How does a binder grip a site that mixes nonpolar side chains with loops rich in glycine and serine? It must cover the greasy surfaces while replacing the hydrogen bonds that the loops make with water. Here a nanobody faces that problem on its target, an Immunity protein 35 domain-containing protein.

Target sequence: MITREQVVERSRAMFDNAPSARGRRFDVGVHEFDLGFVVWPVEPPPADWSRPPSTIGGSVLVIDRQTGRSSVWPRLAAPQVAELYRRSLSS

Starting nanobody: AVQLQASGGGFVQPGGSLRLSCAASGFTGRILQMGWFRQAPGKEREFVSAIFLPIDTPYYADSVKGRFTISRDNSKNTVYLQMNSLRAEDTATYYCAAEALEGDVLPFGFDYWGQGTQVTVSS

A model of the two together, with the target as the first chain:
Amino acid sequence: MITREQVVERSRAMFDNAPSARGRRFDVGVHEFDLGFVVWPVEPPPADWSRPPSTIGGSVLVIDRQTGRSSVWPRLAAPQVAELYRRSLSS
Amino acid sequence: AVQLQASGGGFVQPGGSLRLSCAASGFTGRILQMGWFRQAPGKEREFVSAIFLPIDTPYYADSVKGRFTISRDNSKNTVYLQMNSLRAEDTATYYCAAEALEGDVLPFGFDYWGQGTQVTVSS
């Protein structure tokens, strides 16, 4: 099973290397639930306050606790994303 | 070349309705989301609504919930924004935007933008 610490480390690397990062570093937002983790990039405050953040509205990930596999979800409230993920596992 | 072509803006009185459309073309990667942002003079660009295409799920900013509806044409890369009960504060330039894969790489952001269409709500 994957740990919260492993999830944060993996997600930080992924977000920092995404095209939208443009060389910036992101913090990792995490919502843990029984089946895994909802993770999303958290942009730091812009050095130039006239610029909008580049990740507004972007996708978020769910990382499954047992398999460690990630899947892509809309940027909703994290408990809603967790519920969508739970429903996706029911055939 | 990647294009997002927005249309349907105009002048309307308070309480009126408008329907925006946005057609996407030229994308080589899978489009994950299409949606709408707006920017009023002197204000920051703000999120309005988007649809997450893999599961056909719309979502909205609180300021437009219940008044605006996003939809898409069946299996096409065209989205619509039905704007009802328009108010003066909805006056803005409305931009169509998309999040799409570059190859297999997630951008974690809306990287593709249209030119915008003006919506003006005034008596």

All structures and binding changes here are computed by a model, not measured. Each design makes one or more swaps in the parent, the best design so far. Numbering is sequential along each chain and follows no antibody scheme.

## Design 1: F52L

Binder Phe52, in CDR2, lies against target Val72, Trp73 and Pro74. Taken on its own, F52L is predicted to strongly disfavor binding. The variant has no reliable pose, so it is only an inference that leucine cannot replace the flat ring.

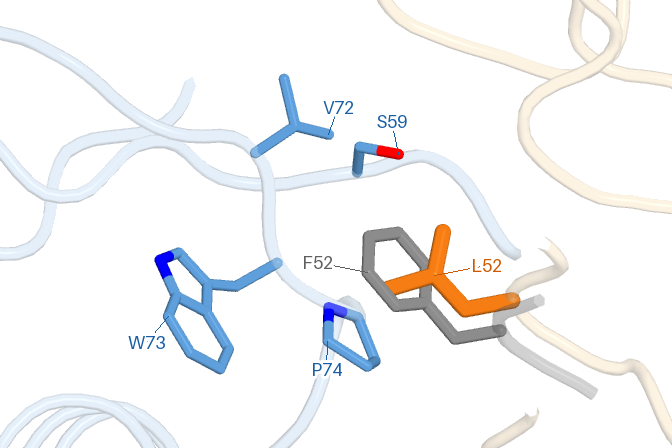
F52L, with the old side chain gray, the new one orange, and target Ser59, Val72, Trp73 and Pro74 blue. Dashes in these pictures mark polar contacts in a single prediction; some don't hold up in repeat predictions, and the text doesn't count them.

## Design 2: F108Y

In CDR3, binder Phe108 nestles among target Met14, Phe15, Ala18 and Leu61, and its backbone hydrogen-bonds to target Ser20. For predicted binding, F108Y is very harmful. The binder cannot be placed with confidence, perhaps because a hydroxyl is costly to bury among nonpolar groups.

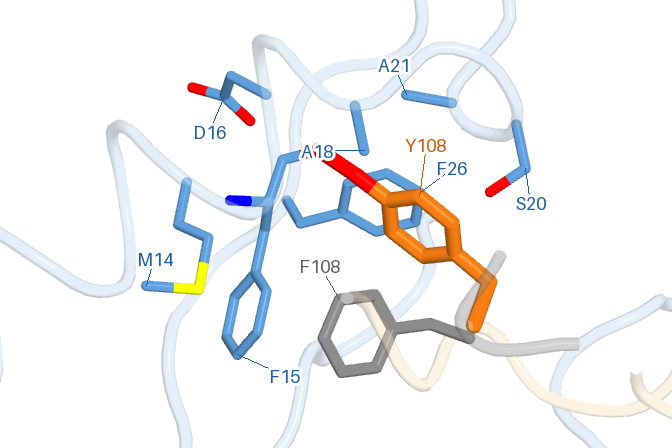
F108Y beside target Met14, Phe15, Ala18 and Ser20.

## Design 3: Y59F, F108W, F110R

Besides Phe108, this design changes binder Tyr59, which touches target Pro74 and Leu76 and hydrogen-bonds to the Gly57 backbone, and binder Phe110, which rests on that glycine. On this prediction, the swaps would make binding much weaker. No dependable pose emerges, and no single swap can be blamed.

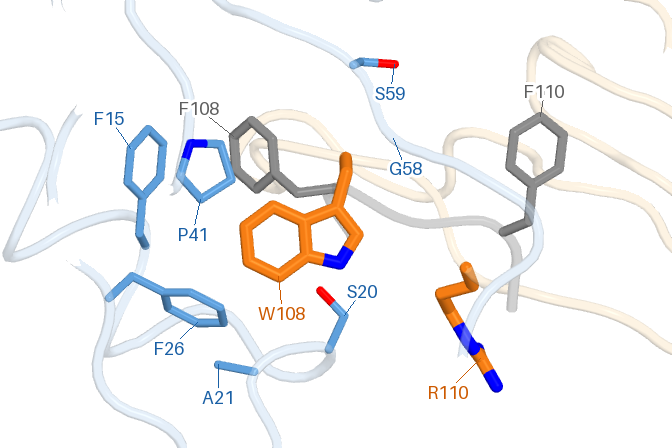
F108W and F110R with target Phe15, Ser20, Gly58 and Ser59.

## Design 4: T57Y

Binder Thr57, in CDR2, has no lasting target contact. The T57Y variant is predicted to bind more strongly and becomes the parent. The tyrosine reaches target Leu76 and Leu84, probably covering nonpolar surface that threonine is too short to meet.

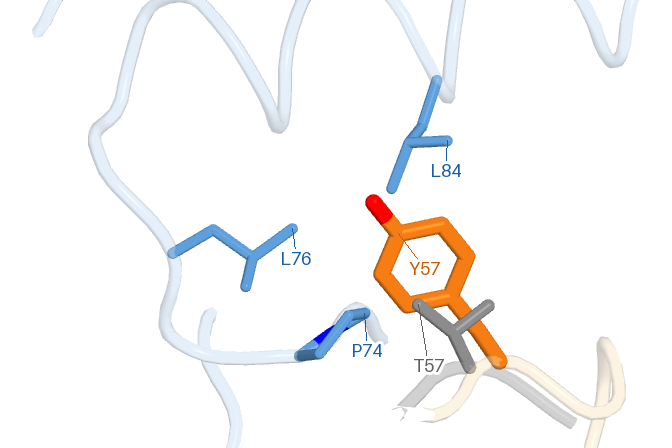
T57Y near target Pro74, Leu76 and Leu84.

## Design 5: D111R

Binder Asp111, in CDR3, only grazes target Ser20. In the model, D111R strongly disfavors binding. Binder Arg111 and Asp104 gain hydrogen bonds to that serine, but binder Glu102 and Val105 leave target Pro19, and binder Tyr59 leaves target Pro74. In this parent, the lost packing may outweigh the new bonds.

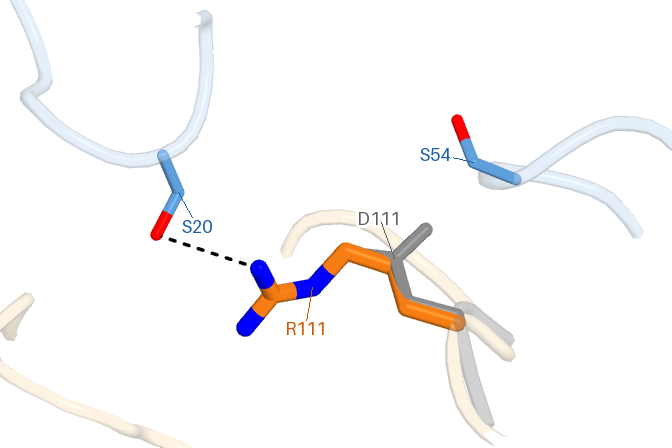
D111R near target Ser20 and Ser54, with the old binder laid onto the new pose.

## Design 6: E99K, F108M, F110Y

Binder Glu99 touches target Gly58 and hydrogen-bonds to the side chain and backbone of target Ser59. It changes along with the Phe108 and Phe110 rings. Taken together, the swaps are predicted to weaken binding sharply. The pose shifts: binder Met108 meets target Phe26 and Pro41 instead of the original patch, and binder Lys99 keeps only the bond to the serine's side chain. Either change could contribute.

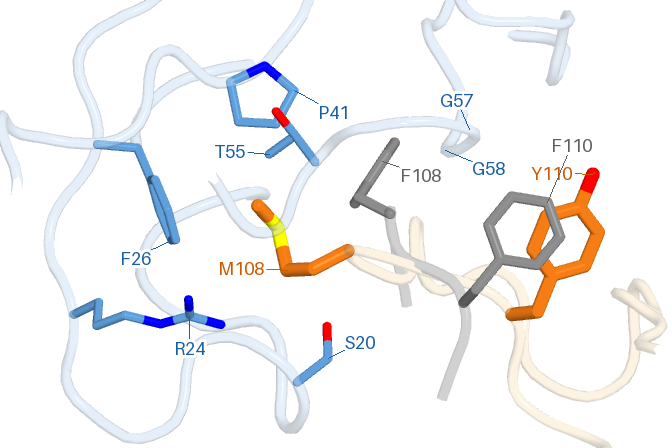
F108M and F110Y with target Phe26, Pro41, Gly57 and Gly58.

## Design 7: Q33N, L101R, F110Y

Binder Gln33, in CDR1, hydrogen-bonds to the backbone of target Gly57, where binder Phe110 also rests. Binder Leu101 has no steady partner. For predicted binding, the combination is beneficial, and it becomes the parent.

Binder Asn33 now bonds to target Ser59, binder Tyr110 covers target Gly57 and Gly58, and binder Arg101 brushes target Val72. A closer fit to the glycine loop may outweigh some lost packing at target Ala18 and Pro19, though no swap is isolated.

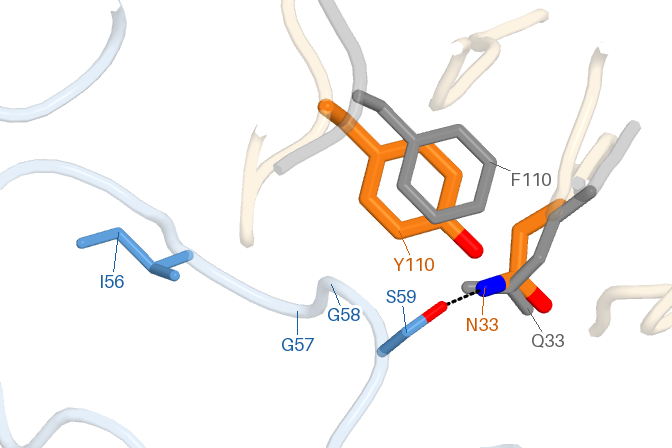
F110Y and Q33N along target Ile56, Gly57, Gly58 and Ser59.

## Design 8: N33Q, L53F, R101A

Binder Asn33 bonds to target Ser59, binder Arg101 skims target Val72, and binder Leu53 makes no steady contact. On this prediction, the swaps would leave binding about the same, so the parent stays. Glutamine keeps the serine bond, while the other new residues have no lasting contact, suggesting that either amide serves and the arginine adds little.

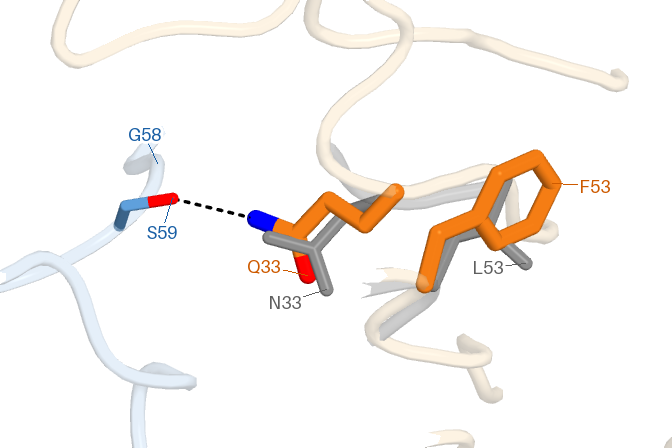
N33Q and L53F with target Gly58 and Ser59.

## Design 9: P107N, Y110N, D111G

The backbone of binder Pro107 bonds to target Ser20, which binder Asp111 grazes, while binder Tyr110 covers the target's glycines. This variant is a far weaker predicted binder than the parent. It has no trustworthy pose; removing a proline and a ring while adding glycine may loosen CDR3.

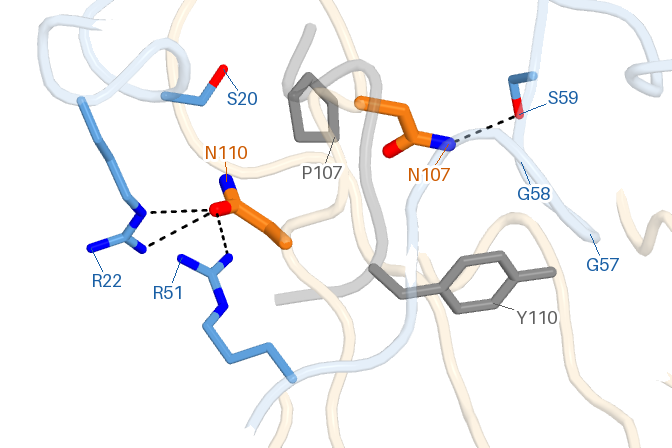
Y110N and P107N with target Ser20, Gly57 and Gly58.

## Design 10: L32T, P107Q, Y110G

Binder Pro107 and Tyr110 change again, now with Leu32, which lightly touches target Ser59 and Val72. These swaps heavily disfavor modelled binding. Again the placement is uncertain. The overlap with Design 9 points toward the proline, the tyrosine or both.

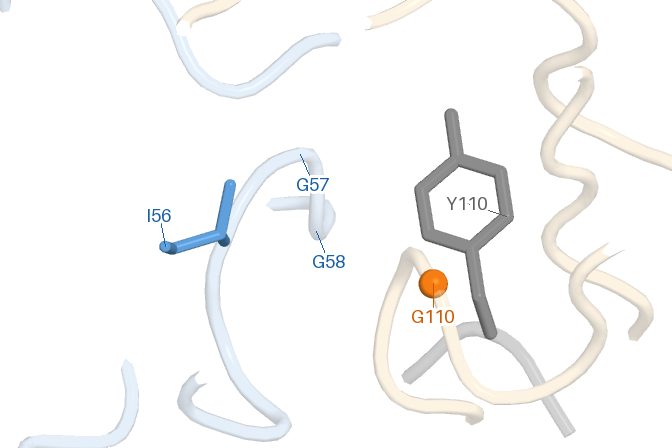
Y110G beside target Ile56, Gly57 and Gly58.

## Design 11: Y59W

Binder Tyr59, in CDR2, leans on target Pro74 and Leu76. By itself, Y59W is predicted to greatly disfavor binding. Tryptophan keeps those partners and adds target Ile56 and Gly57, but CDR3 loses packing with target Met14 and Ser59 and a hydrogen bond to target Ser20. The larger ring seems to gain locally at the expense of the wider fit.

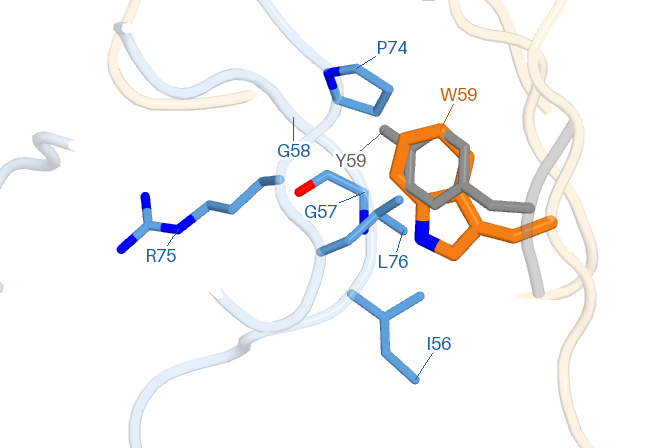
Y59W among target Ile56, Gly57, Pro74 and Leu76.

## Design 12: D111R

Binder Asp111 still just reaches target Ser20, but the parent now carries the swaps of Design 7. For predicted binding, D111R is essentially inconsequential here and is not kept. The arginine settles against target Pro19 without the losses of Design 5, so its effect appears to depend on the surrounding sequence.

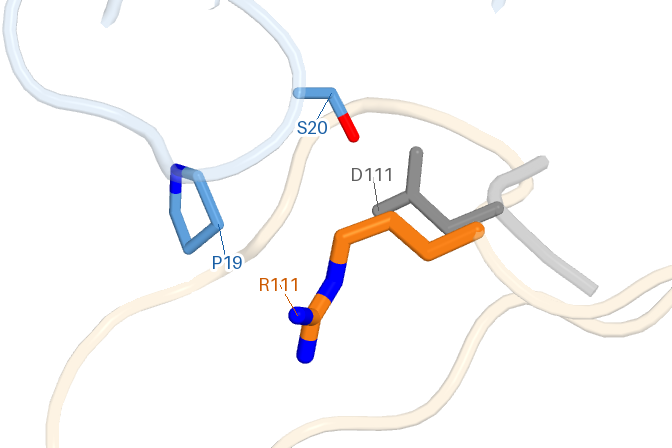
D111R beside target Pro19 and Ser20.

## Design 13: L32I, F52V, Y57I

Binder Leu32 brushes target Ser59 and Val72, binder Phe52 covers target Val72 through Pro74, and binder Tyr57 meets target Leu76 and Leu84. On this prediction, the swaps would make binding far weaker. The valine keeps the old ring's partners, but the pose shifts, binder Ile57 moves to target Trp73 and Pro74, and binder Pro107 loses its bond to target Ser20. Branched side chains may seat CDR2 less well than rings.

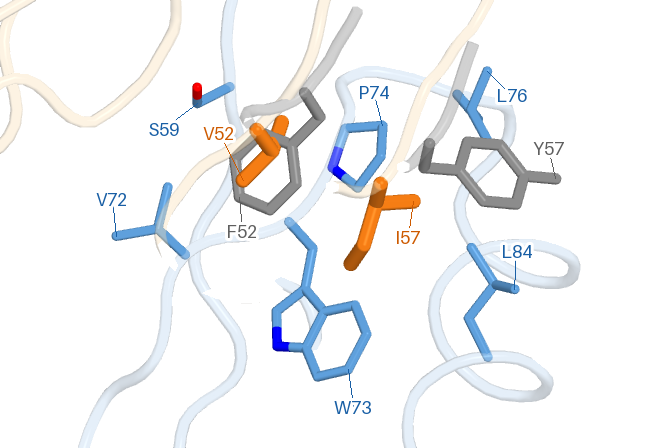
F52V and Y57I with target Val72, Trp73, Pro74, Leu76 and Leu84.

## Design 14: R30S, L53F, D111R

Binder Arg30 and Leu53 lack steady target contacts, and binder Asp111 only skims target Ser20. This variant is a stronger predicted binder than the parent and replaces it.

Binder Arg111 lies against target Pro19 and Ser20 and hydrogen-bonds to the proline's backbone. Binder Glu102 and Pro107 also gain contact with that proline, and Pro107 adds a backbone-to-backbone bond with target Ser20. This closer hold probably helps. Yet D111R alone is neutral in the same parent, and binder Ser30 and Phe53 stay off the target, so the contacts do not explain their role.

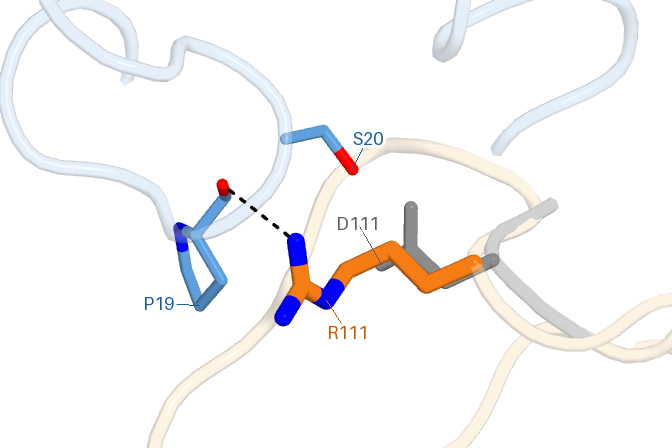
D111R with target Pro19 and Ser20.

## Design 15: L32T, V105A, Y110F

Binder Leu32 grazes target Ser59 and Val72, and binder Val105 touches target Pro19. Binder Tyr110 spans target Ile56 through Gly58 and bonds backbone to backbone with target Ser54. These swaps strongly disfavor computed binding. The pose shifts, the alanine loses contact, and the phenylalanine keeps only the glycines. Trimming several side chains may unseat CDR3.

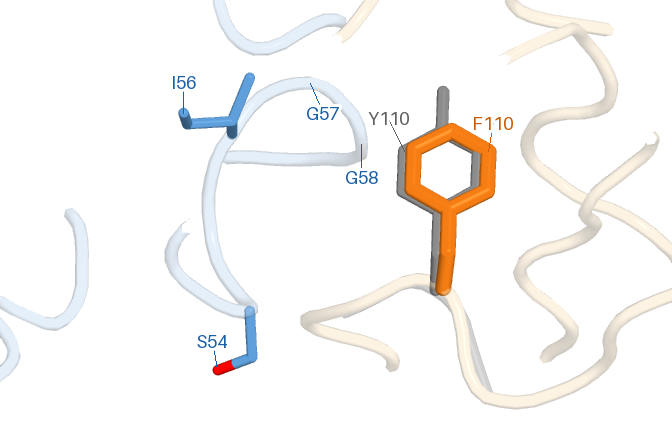
Y110F beside target Ser54, Ile56, Gly57 and Gly58.

## Design 16: F52W, I55M, P107Y

Binder Phe52 and Ile55 share target Trp73, while binder Pro107 holds target Pro19 and Ser20. Together, the swaps are expected to greatly disfavor binding. The CDR2 replacements keep their partners, but binder Tyr107 lacks the bonds to target Ser20, and binder Asn33 and Arg111 lose their hydrogen bonds too. Losing proline's rigidity or adding bulk in CDR2 could be responsible.

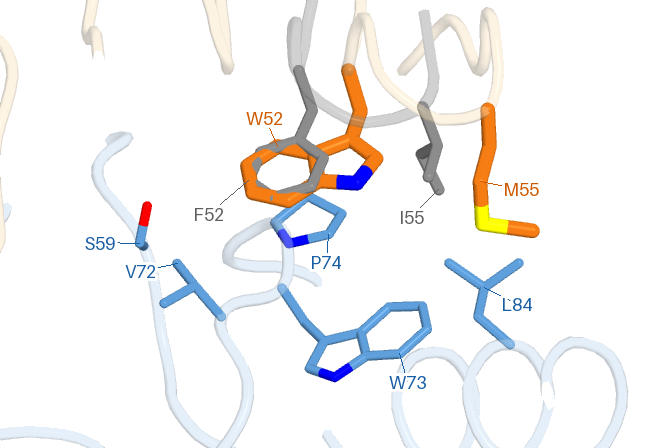
F52W and I55M near target Val72, Trp73 and Pro74.

## Design 17: F52N

Binder Phe52 still spans target Val72, Trp73 and Pro74. For modelled binding, F52N is very harmful. Asparagine retains only the proline, suggesting that a small polar group covers this nonpolar stretch poorly.

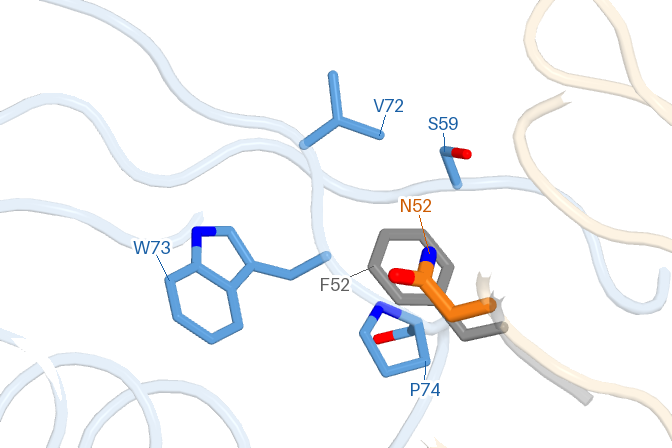
F52N beside target Val72, Trp73 and Pro74.

## Design 18: F52L, F108S, G109Q

Binder Phe52 changes with Phe108, which contacts target Met14, Phe15 and Leu61, and with binder Gly109, which skirts target Ser20, Ser54, Thr55 and Gly58. On this prediction, binding would be far weaker. There is no reliable pose to inspect, and F52L, damaging alone in Design 1, may be enough to explain the loss.

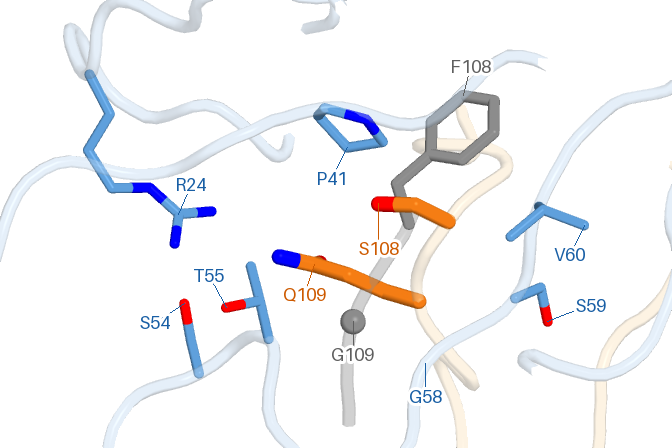
F108S and G109Q with target Pro41, Ser54, Thr55 and Gly58.

## Design 19: F52I, P107G, Y110Q

Binder Phe52, Pro107 and Tyr110 engage the target around Trp73, Ser20 and Gly57, respectively. This variant is a much weaker predicted binder than the parent. No convincing placement emerges, plausibly because separate parts of the interface are disturbed at once.

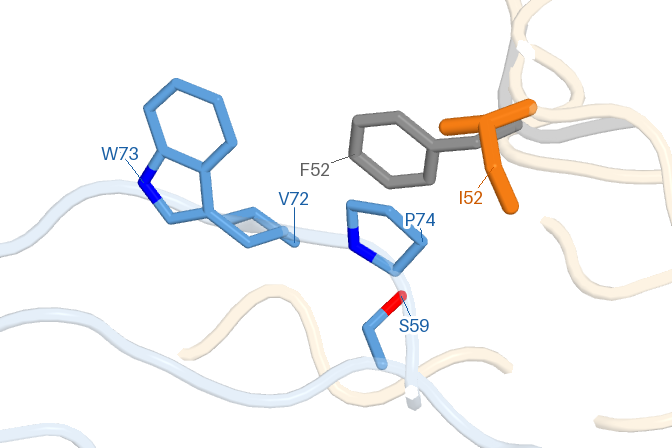
F52I near target Val72, Trp73 and Pro74, with the variant laid onto the earlier design's pose.

## What the target wants

The best design overall is Design 14, which carries R30S, Q33N, L53F, T57Y, L101R, F110Y and D111R. It is predicted to bind far better than the start, and its interface is modelled with confidence.

Final nanobody: AVQLQASGGGFVQPGGSLRLSCAASGFTGSILNMGWFRQAPGKEREFVSAIFFPIDYPYYADSVKGRFTISRDNSKNTVYLQMNSLRAEDTATYYCAAEAREGDVLPFGYRYWGQGTQVTVSS

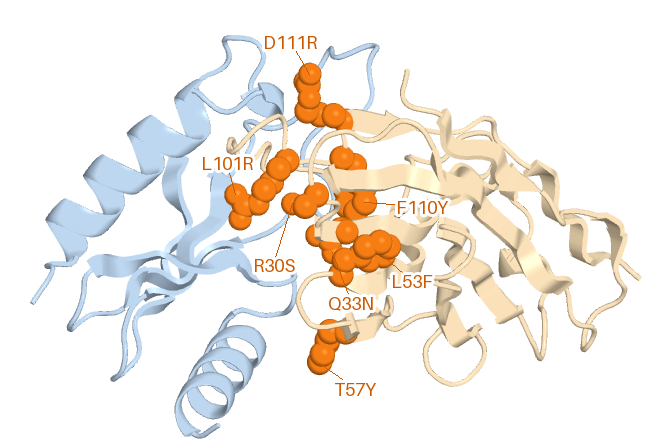
The whole final complex, with the target pale blue, the binder pale orange and the side chains that differ from the start as orange spheres.

The predictions favor well-sized rings on the target's nonpolar patches: binder Phe52 on target Val72 through Pro74, binder Phe108 on target Met14, Phe15 and Leu61, and binder Tyr59 on target Pro74 and Leu76. Binder Tyr57 extends this cover to target Leu84, the only gain traced to a single swap.

Along the target's loops, they favor hydrogen bonds and close backbone packing. Binder Glu99 and an amide at position 33 address target Ser59, binder Tyr110 lies over the glycines, and binder Pro107 holds target Pro19 and Ser20. Binder Arg111 joins it there, but is favored only in combination. Most of these loop preferences come from grouped swaps and are less certain.

The predictions argue against replacing binder Phe52, adding a hydroxyl to Phe108, enlarging Tyr59 to tryptophan, or stripping CDR3 of Pro107 and Tyr110. They favor a new contact when it leaves the rest of the interface largely in place.